# An antibody against the basic face of a WGR domain

Arginine carries a positive charge, donates hydrogen bonds and offers a flat surface for packing. A site crowded with arginines therefore poses a hard problem, because a binder must compensate for the water it strips from each charged group. Such a site spanned the helices and strands of this target, a WGR domain-containing protein from a Candidatus Competibacteraceae bacterium. All structures and effects described here came from a prediction model and may not hold for real binding.

Target sequence: MNQEVQPWVRLRWEKSTRHYEACLHPDLWGEWMLTVGWGRRGTRLGQMRDRPCASYAEGAARLAAVGKRRAQRGYRTVPGC

Starting antibody Fv: VH: EVQLEQSGAELMKPGASVKISCKATGYTFTDFPIEWIKQRPGHSLEWIGEIDPLDGSAYYNEKVKGKVTFTADASSNTAYMQLSSLTSEDSAVYYCARGHDYFDYWGQGTTLTVSS VL: DIELTQSPATLSVTPGDSVSLSCRASQSVYGFLHWYQQKSHESPRLLIKYAKTRHSGIPSRFSGSGSGTDFTLSINSVETEDFGVYFCQQELGVTYTFGGGTKLDIK

Predicted structure:
Amino acid sequence: MNQEVQPWVRLRWEKSTRHYEACLHPDLWGEWMLTVGWGRRGTRLGQMRDRPCASYAEGAARLAAVGKRRAQRGYRTVPGC
Amino acid sequence: EVQLEQSGAELMKPGASVKISCKATGYTFTDFPIEWIKQRPGHSLEWIGEIDPLDGSAYYNEKVKGKVTFTADASSNTAYMQLSSLTSEDSAVYYCARGHDYFDYWGQGTTLTVSS
Amino acid sequence: DIELTQSPATLSVTPGDSVSLSCRASQSVYGFLHWYQQKSHESPRLLIKYAKTRHSGIPSRFSGSGSGTDFTLSINSVETEDFGVYFCQQELGVTYTFGGGTKLDIK
């Protein structure tokens, strides 16, 4: 049983040639998923990877790690679409 | 079928430089980073760094300080790793792999031997 | 860097035995841990991703478990093709790191 509603999170990073997106969201059964996708800037996401998370807290930590690596790889955060 | 084909074994003298190639087929070369991994005999795998083949931007493990340089040629679907100022510590098998967090396809490896 | 410690270093077994290989991280990596197999004279091959998910084409006798700092790769009824070295890898840090490996030998 779900105990509380927690907001899903959608973050986006870009550099001159690429974009990268990450979304922490529940699936149809209430399991938290972290979906990441990337592609050439100005196009749709060309590649995607899904990862189930044991909890919202685990998903948030994974999302923070994604952001840290994107920054190290030269990406900048951008506002959600 | 994704394949990464690396250049052949190299026998080099200390102080020289070497360039190892990694040719990708079976997927869109610019869609994934190319990762480089070192394995010395009797040692574990060591991540050297990666290159984004779309724009040539490269990111290196701090431990390889100026030892390696990555390049990529999107027109030939080939990534390169150059090692400079070779020493016996550079003797290893070097792998390229298709990346993004985990490494799902690996090249066959290139053996580098550095001897006096 | 996040250190990964694998144990035992070598494990000698007979085909048909079931085994468990350990990987311990120096800090929590949550589920950001992957397992590879490297047979003699071959490149590594991805077995398990995200601690528990078998990669495409990997036999069901391989399974992964654990989260945080303690992870296990289990092989149920080892086959002769399974002998080799097994490595864990974490993706949480900005620098990817591998464990030292566990060699699975025939007894």

The prefixes H: and L: mark the antibody's heavy and light chains, and unprefixed residues belong to the target. Numbering runs sequentially along each chain. Every trial was made on the current lead, initially the starting design, and compared with it.

## Acidic residues in the CDR3 loops and CDR-H2

Trial 1, H:D101N/L:E91N, replaced a carboxylate with an amide in each CDR3 loop. H:D101 had formed salt bridges with R51 and R69, while L:E91 had paired with R51 and hydrogen-bonded to R69 through its backbone. The pair was predicted to impair binding severely, and the model could not place the antibody reliably. Lost charge compensation was a likely cause, although the effects of the two substitutions could not be separated.

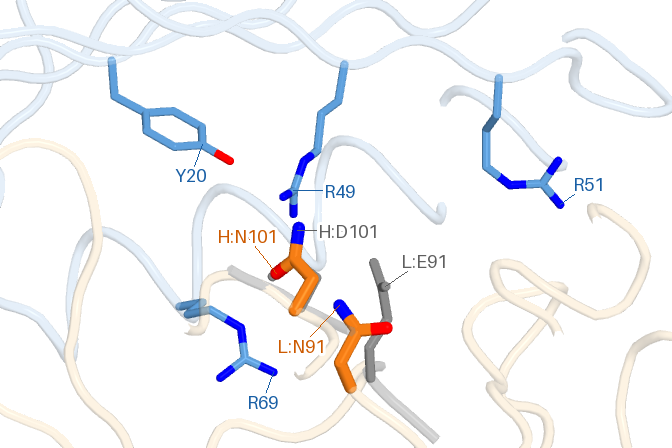
H:D101N/L:E91N near target R49, R51 and R69, with old side chains in gray, new ones in orange and target residues in blue. Throughout, dashed lines are the polar contacts of just the one model drawn; the text follows the consensus of the predictions, so the two can differ.

In trial 2, H:D52Q changed a CDR-H2 aspartate that had bridged K15 and R18 and rested against R18. The calculation strongly disfavored it. No dependable binding arrangement emerged, suggesting that a longer, neutral side chain could not replace a compact acid between these positive charges.

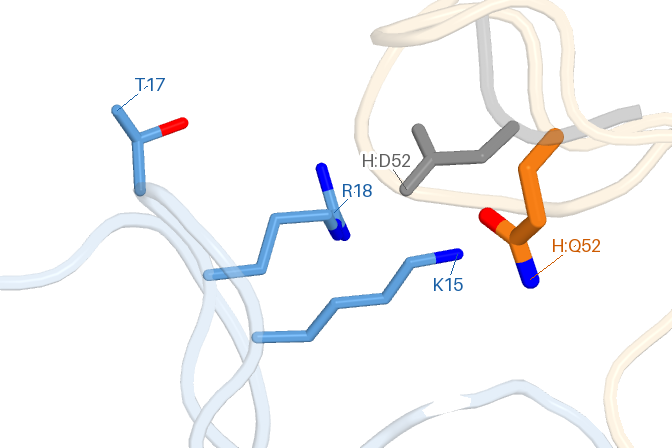
H:D52Q beside target K15, T17 and R18.

Trial 3, L:E91D, shortened the CDR-L3 glutamate that paired with R51. This was predicted to improve binding, and the design became the current lead. The aspartate paired with R62 instead and kept the backbone hydrogen bond to R69. Elsewhere, H:H100 gained a hydrogen bond to Y20, and H:D104 lost its salt bridge with R49. The shorter acid may have fitted more comfortably among the arginines.

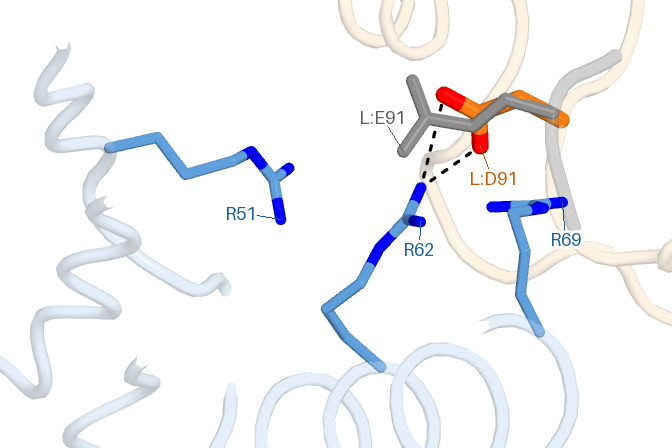
L:E91D with target R51, R62 and R69.

## CDR-L2 and the heavy-chain loops

L:Y50M, in trial 4, replaced a CDR-L2 tyrosine lying against R51. Predicted binding was essentially unchanged, so the current lead stayed. Methionine also lay against R51, and salt bridges appeared from H:D101 to R51 and from H:D104 to R49. A flexible hydrophobic chain apparently served about as well as the ring.

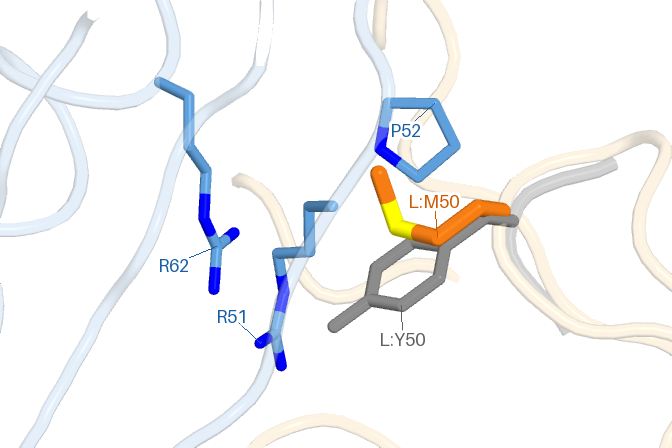
L:Y50M near target R51, P52 and R62.

Trial 5 combined H:D31W/H:D52N. In CDR-H1, H:D31 had touched and hydrogen-bonded to Q47, with its backbone bonded to W38, while H:D52 had held K15 and R18. The combination was computed to be highly unfavorable and gave no trustworthy model of the complex. Neutralizing H:D52 might have been enough, as in trial 2, so the tryptophan's own effect remained unknown.

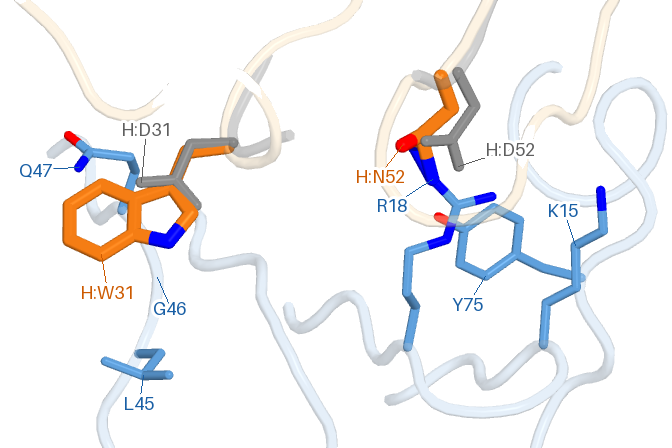
H:D31W/H:D52N with target K15, R18 and Q47.

Trial 6, H:Y59Q/L:Y96W, altered two tyrosines. H:Y59 in CDR-H2 had covered Q72 and R73 and hydrogen-bonded to the R73 backbone, and L:Y96 in CDR-L3 had leaned on R69. Together they were predicted to weaken binding. Glutamine hydrogen-bonded to R73 but lost the packing, and tryptophan still met R69 while L:V94 lost contact with it. Either the missing ring or the enlarged one could have been responsible.

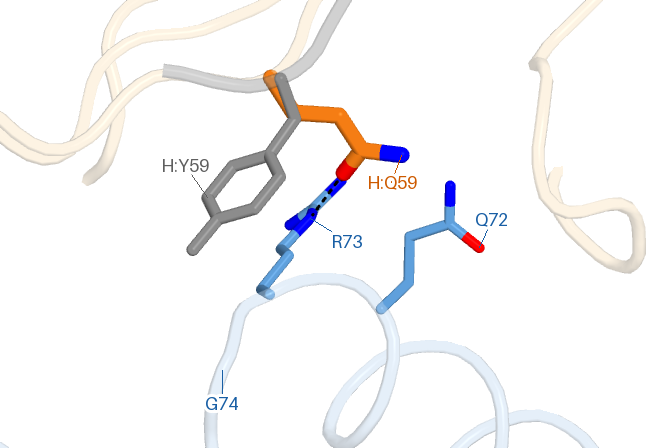
H:Y59Q beside target Q72, R73 and G74.

In trial 7, H:H100E replaced a CDR-H3 histidine that had nestled against Y20 and W38, hydrogen-bonding to Y20 and, through its backbone, to R49. The calculation showed no real preference, and the histidine was retained. Glutamate kept the Y20 hydrogen bond and W38 contact and reached R70 with a salt bridge. That gain may have been offset by losing the Y20 packing and the R49 bond.

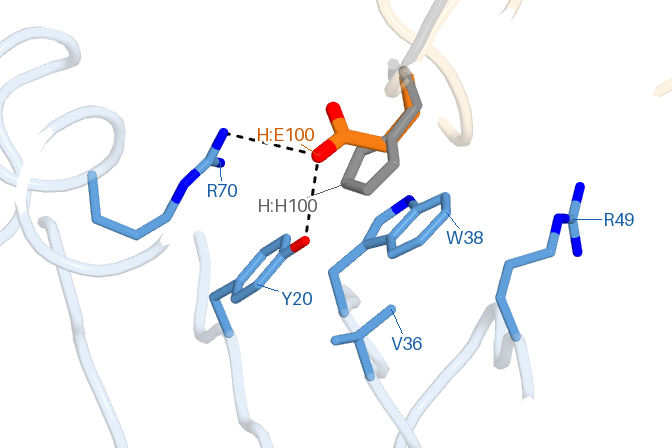
H:H100E among target Y20, W38, R49 and R70.

## CDR-H2 and its light-chain counterpart CDR-L3

Trial 8 tested H:E50Q, where the glutamate had lain against R73 and formed a salt bridge with it. The variant was inferior by the score. Glutamine preserved the packing and made a hydrogen bond. Since the two side chains have nearly the same shape, the penalty pointed to the missing charge.

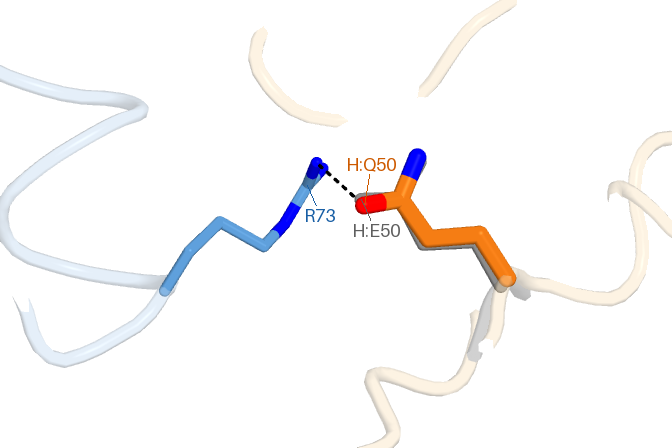
H:E50Q facing target R73.

H:D52E/L:L92W, in trial 9, lengthened the acid between K15 and R18 and enlarged a CDR-L3 leucine that touched A65. The calculation disfavored the pair. Glutamate kept its salt bridges and tryptophan spread over A61, R62 and A65, but H:D55 lost its hold on T17. The longer acid may have displaced its loop, though a cost from the tryptophan could not be excluded.

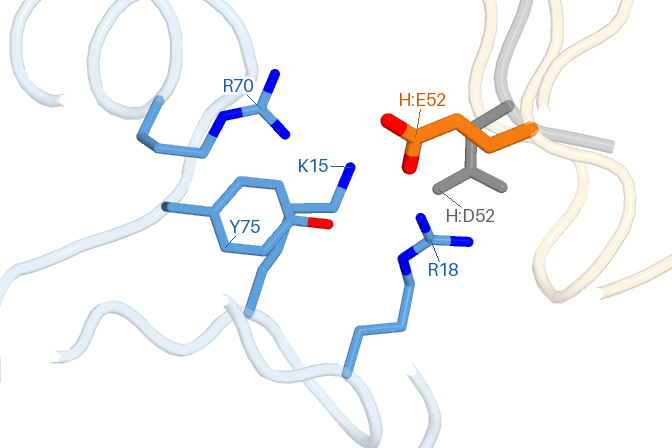
H:D52E near target K15 and R18.

Trial 10, H:L54I, moved the branch point of a CDR-H2 leucine that sat against T17, R18 and R40. The substitution was predicted to impair binding. Isoleucine still met R18 and R40, but both it and H:D55 lost contact with T17. Branching next to the backbone probably suited this surface less well, despite similar hydrophobicity.

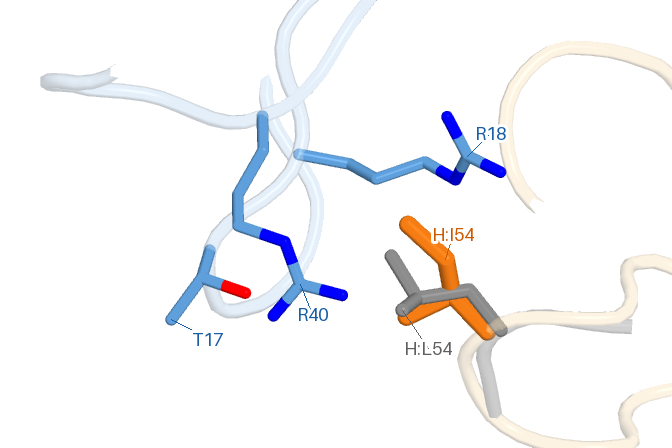
H:L54I with target T17, R18 and R40.

In trial 11, L:G93S added a side chain to a CDR-L3 glycine whose backbone hydrogen-bonded to R69. The effect was computed to be neutral, leaving the current lead in place. Serine kept that bond, as might be expected for a main-chain contact with room for a small side chain. Elsewhere, L:Y50 gained a hydrogen bond to R51.

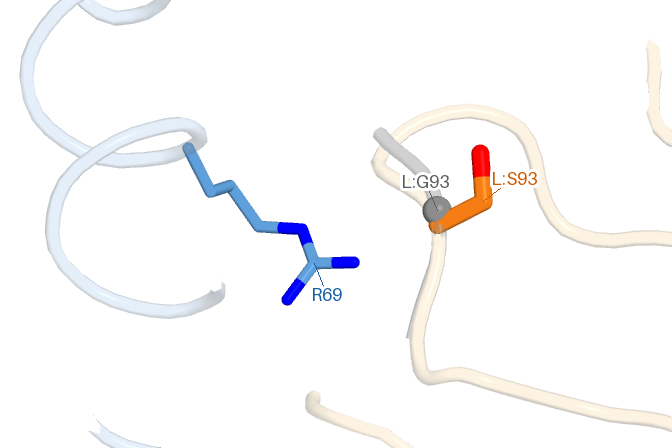
L:G93S beside target R69.

## Around target R49, R62 and R73

Trial 12, H:Y102F, removed the hydroxyl from a CDR-H3 tyrosine that both touched and hydrogen-bonded to R49. The two designs were about level by the score, and tyrosine stayed. Phenylalanine kept the packing without the hydrogen bond, implying that the hydroxyl added little.

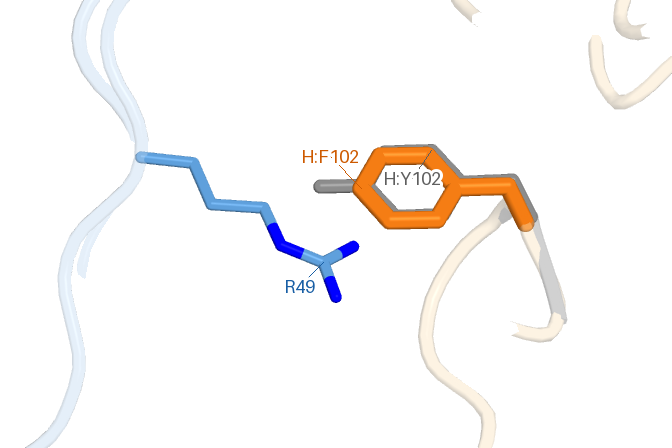
H:Y102F next to target R49.

Trial 13 introduced L:F32E/L:L92F. The CDR-L1 phenylalanine had contacted R51, E58 and R62, and the leucine had touched A65. The pair was predicted to strengthen binding and was carried forward in the current lead. L:E32 formed salt bridges with R51 and R62, while L:F92 covered R62 and A65.

The surrounding charges also rearranged. H:D101 and L:D91 gave up their bridges to R62, H:D101 paired with R51, and H:D104 paired with R49, although the positive H:R98 now also lay near R49. An acid between the arginines and a ring beside them plausibly complemented each other, but neither substitution was tested alone.

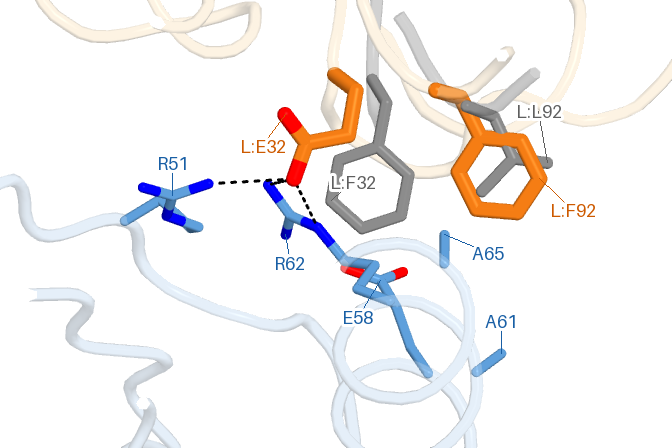
L:F32E/L:L92F with target R51, E58, R62 and A65.

In trial 14, H:E50H/H:Y102F replaced the acid paired with R73 and again removed the hydroxyl bonded to R49. This was computed to be unfavorable. Histidine touched and hydrogen-bonded to R73 without a salt bridge, and phenylalanine stayed against R49. Because H:Y102F had been neutral on the previous lead, the lost charge was the likelier cause, consistent with trial 8.

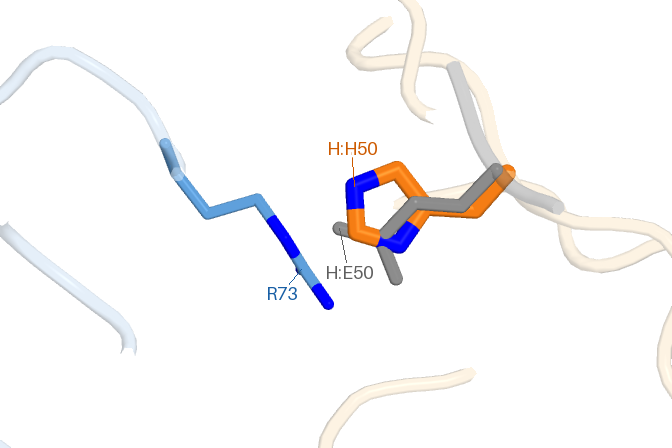
H:E50H facing target R73.

## Loops facing the target's strands and R69

Trial 15, H:D52S/L:Y50S, put serine in place of both the aspartate bridging K15 and R18 and the tyrosine that now rested on D50 and R51 and hydrogen-bonded to R51. The design was far inferior by the score. H:S52 still touched and hydrogen-bonded to R18, but H:D55 switched from K15 to R18, and L:S50 only grazed R51 and P52. Losing the acid probably reorganized CDR-H2, and the reduced light-chain packing may have added to the cost.

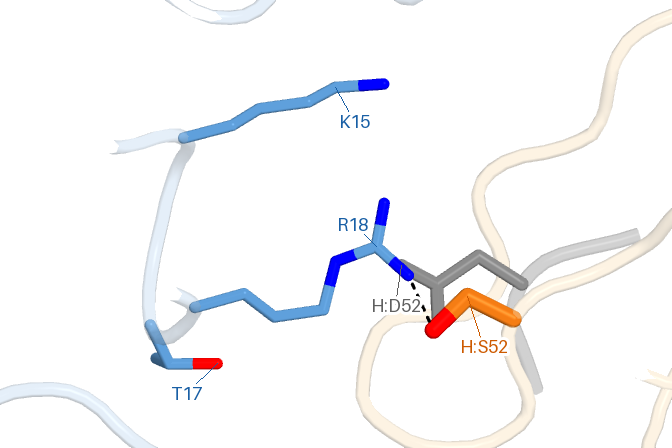
H:D52S with target K15, T17 and R18.

L:Y50F, in trial 16, removed only the hydroxyl from that same tyrosine on D50 and R51. Predicted binding hardly moved, and the current lead was kept. The ring stayed against both residues without the hydrogen bond. Together with the methionine result, this suggested that packing mattered more here than a polar tip.

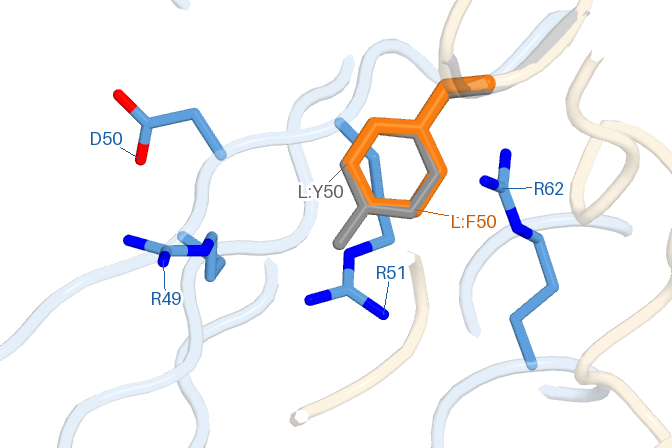
L:Y50F beside target D50 and R51.

Trial 17, H:D52M/H:D104E, changed the partner of K15 and R18 and lengthened the CDR-H3 aspartate paired with R49. It was predicted to weaken binding greatly. Methionine merely brushed R18, glutamate found no stable target contact, and H:L54 and H:D55 let go of T17. The outcome resembled every other neutral replacement of H:D52, though H:D104E may have contributed.

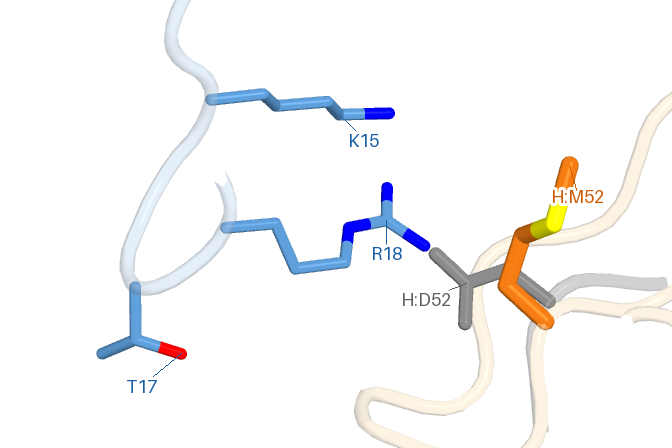
H:D52M near target K15, T17 and R18.

In trial 18, H:Y102E/L:D91E exchanged the tyrosine on R49 for an acid and restored the original glutamate in CDR-L3, where aspartate had kept only its backbone bond to R69. The calculation disfavored this combination. L:E91 formed salt bridges with R51 and R69, but H:E102 made no lasting target contact, and the hydrogen bonds from H:G99 to R49 and from H:H100 to Y20 disappeared. Losing the ring may have loosened CDR-H3, while the longer acid had already ranked lower in the comparison of trial 3.

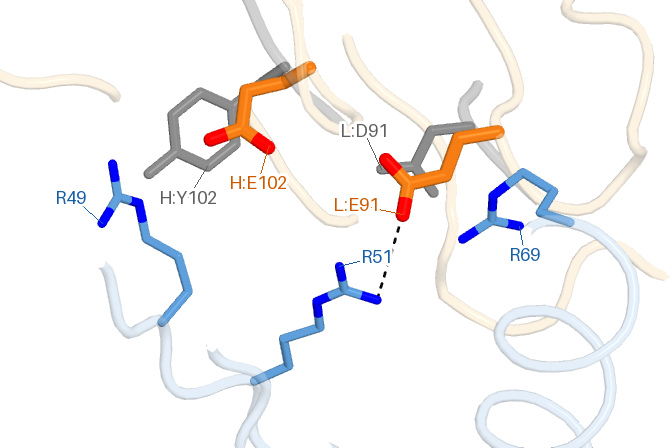
H:Y102E/L:D91E with target R49, R51 and R69.

## What the target wants from a binder

The best design came from trial 13 and carried L:F32E/L:E91D/L:L92F with an unchanged heavy chain. Its interface was modelled with confidence, and it was predicted to bind far better than the starting design.

Final sequence: VH: EVQLEQSGAELMKPGASVKISCKATGYTFTDFPIEWIKQRPGHSLEWIGEIDPLDGSAYYNEKVKGKVTFTADASSNTAYMQLSSLTSEDSAVYYCARGHDYFDYWGQGTTLTVSS VL: DIELTQSPATLSVTPGDSVSLSCRASQSVYGELHWYQQKSHESPRLLIKYAKTRHSGIPSRFSGSGSGTDFTLSINSVETEDFGVYFCQQDFGVTYTFGGGTKLDIK

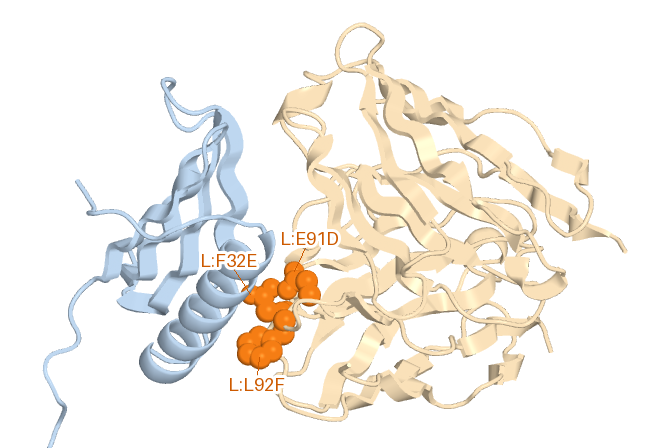
The whole final complex, with the target in pale blue, the binder in pale orange and side chains that differ from the start as orange spheres.

The predictions favored acids of the right length at particular places. The clearest cases were aspartate at H:52 for K15 and R18, and glutamate at H:50 for R73. Around R51, R62 and R69, they favored the shorter aspartate at L:91 and the combination of L:E32 with L:F92. H:D101 also paired with these arginines, but was never changed alone.

Between the charges, the predictions favored well-fitted packing: leucine at H:54, a ring at H:102 against R49, and a ring or methionine at L:50 against R51. The tyrosines H:Y59 and L:Y96 were better kept than replaced together. The hydroxyls of H:Y102 and L:Y50 appeared dispensable, and H:100 and L:93 each tolerated an alternative.

The changes to avoid, by these calculations, were neutralizing the key acids, disturbing the fit of CDR-H2 against T17, and adding negative charge simply because an arginine was near. Even on this basic surface, an extra salt bridge did not guarantee better predicted binding.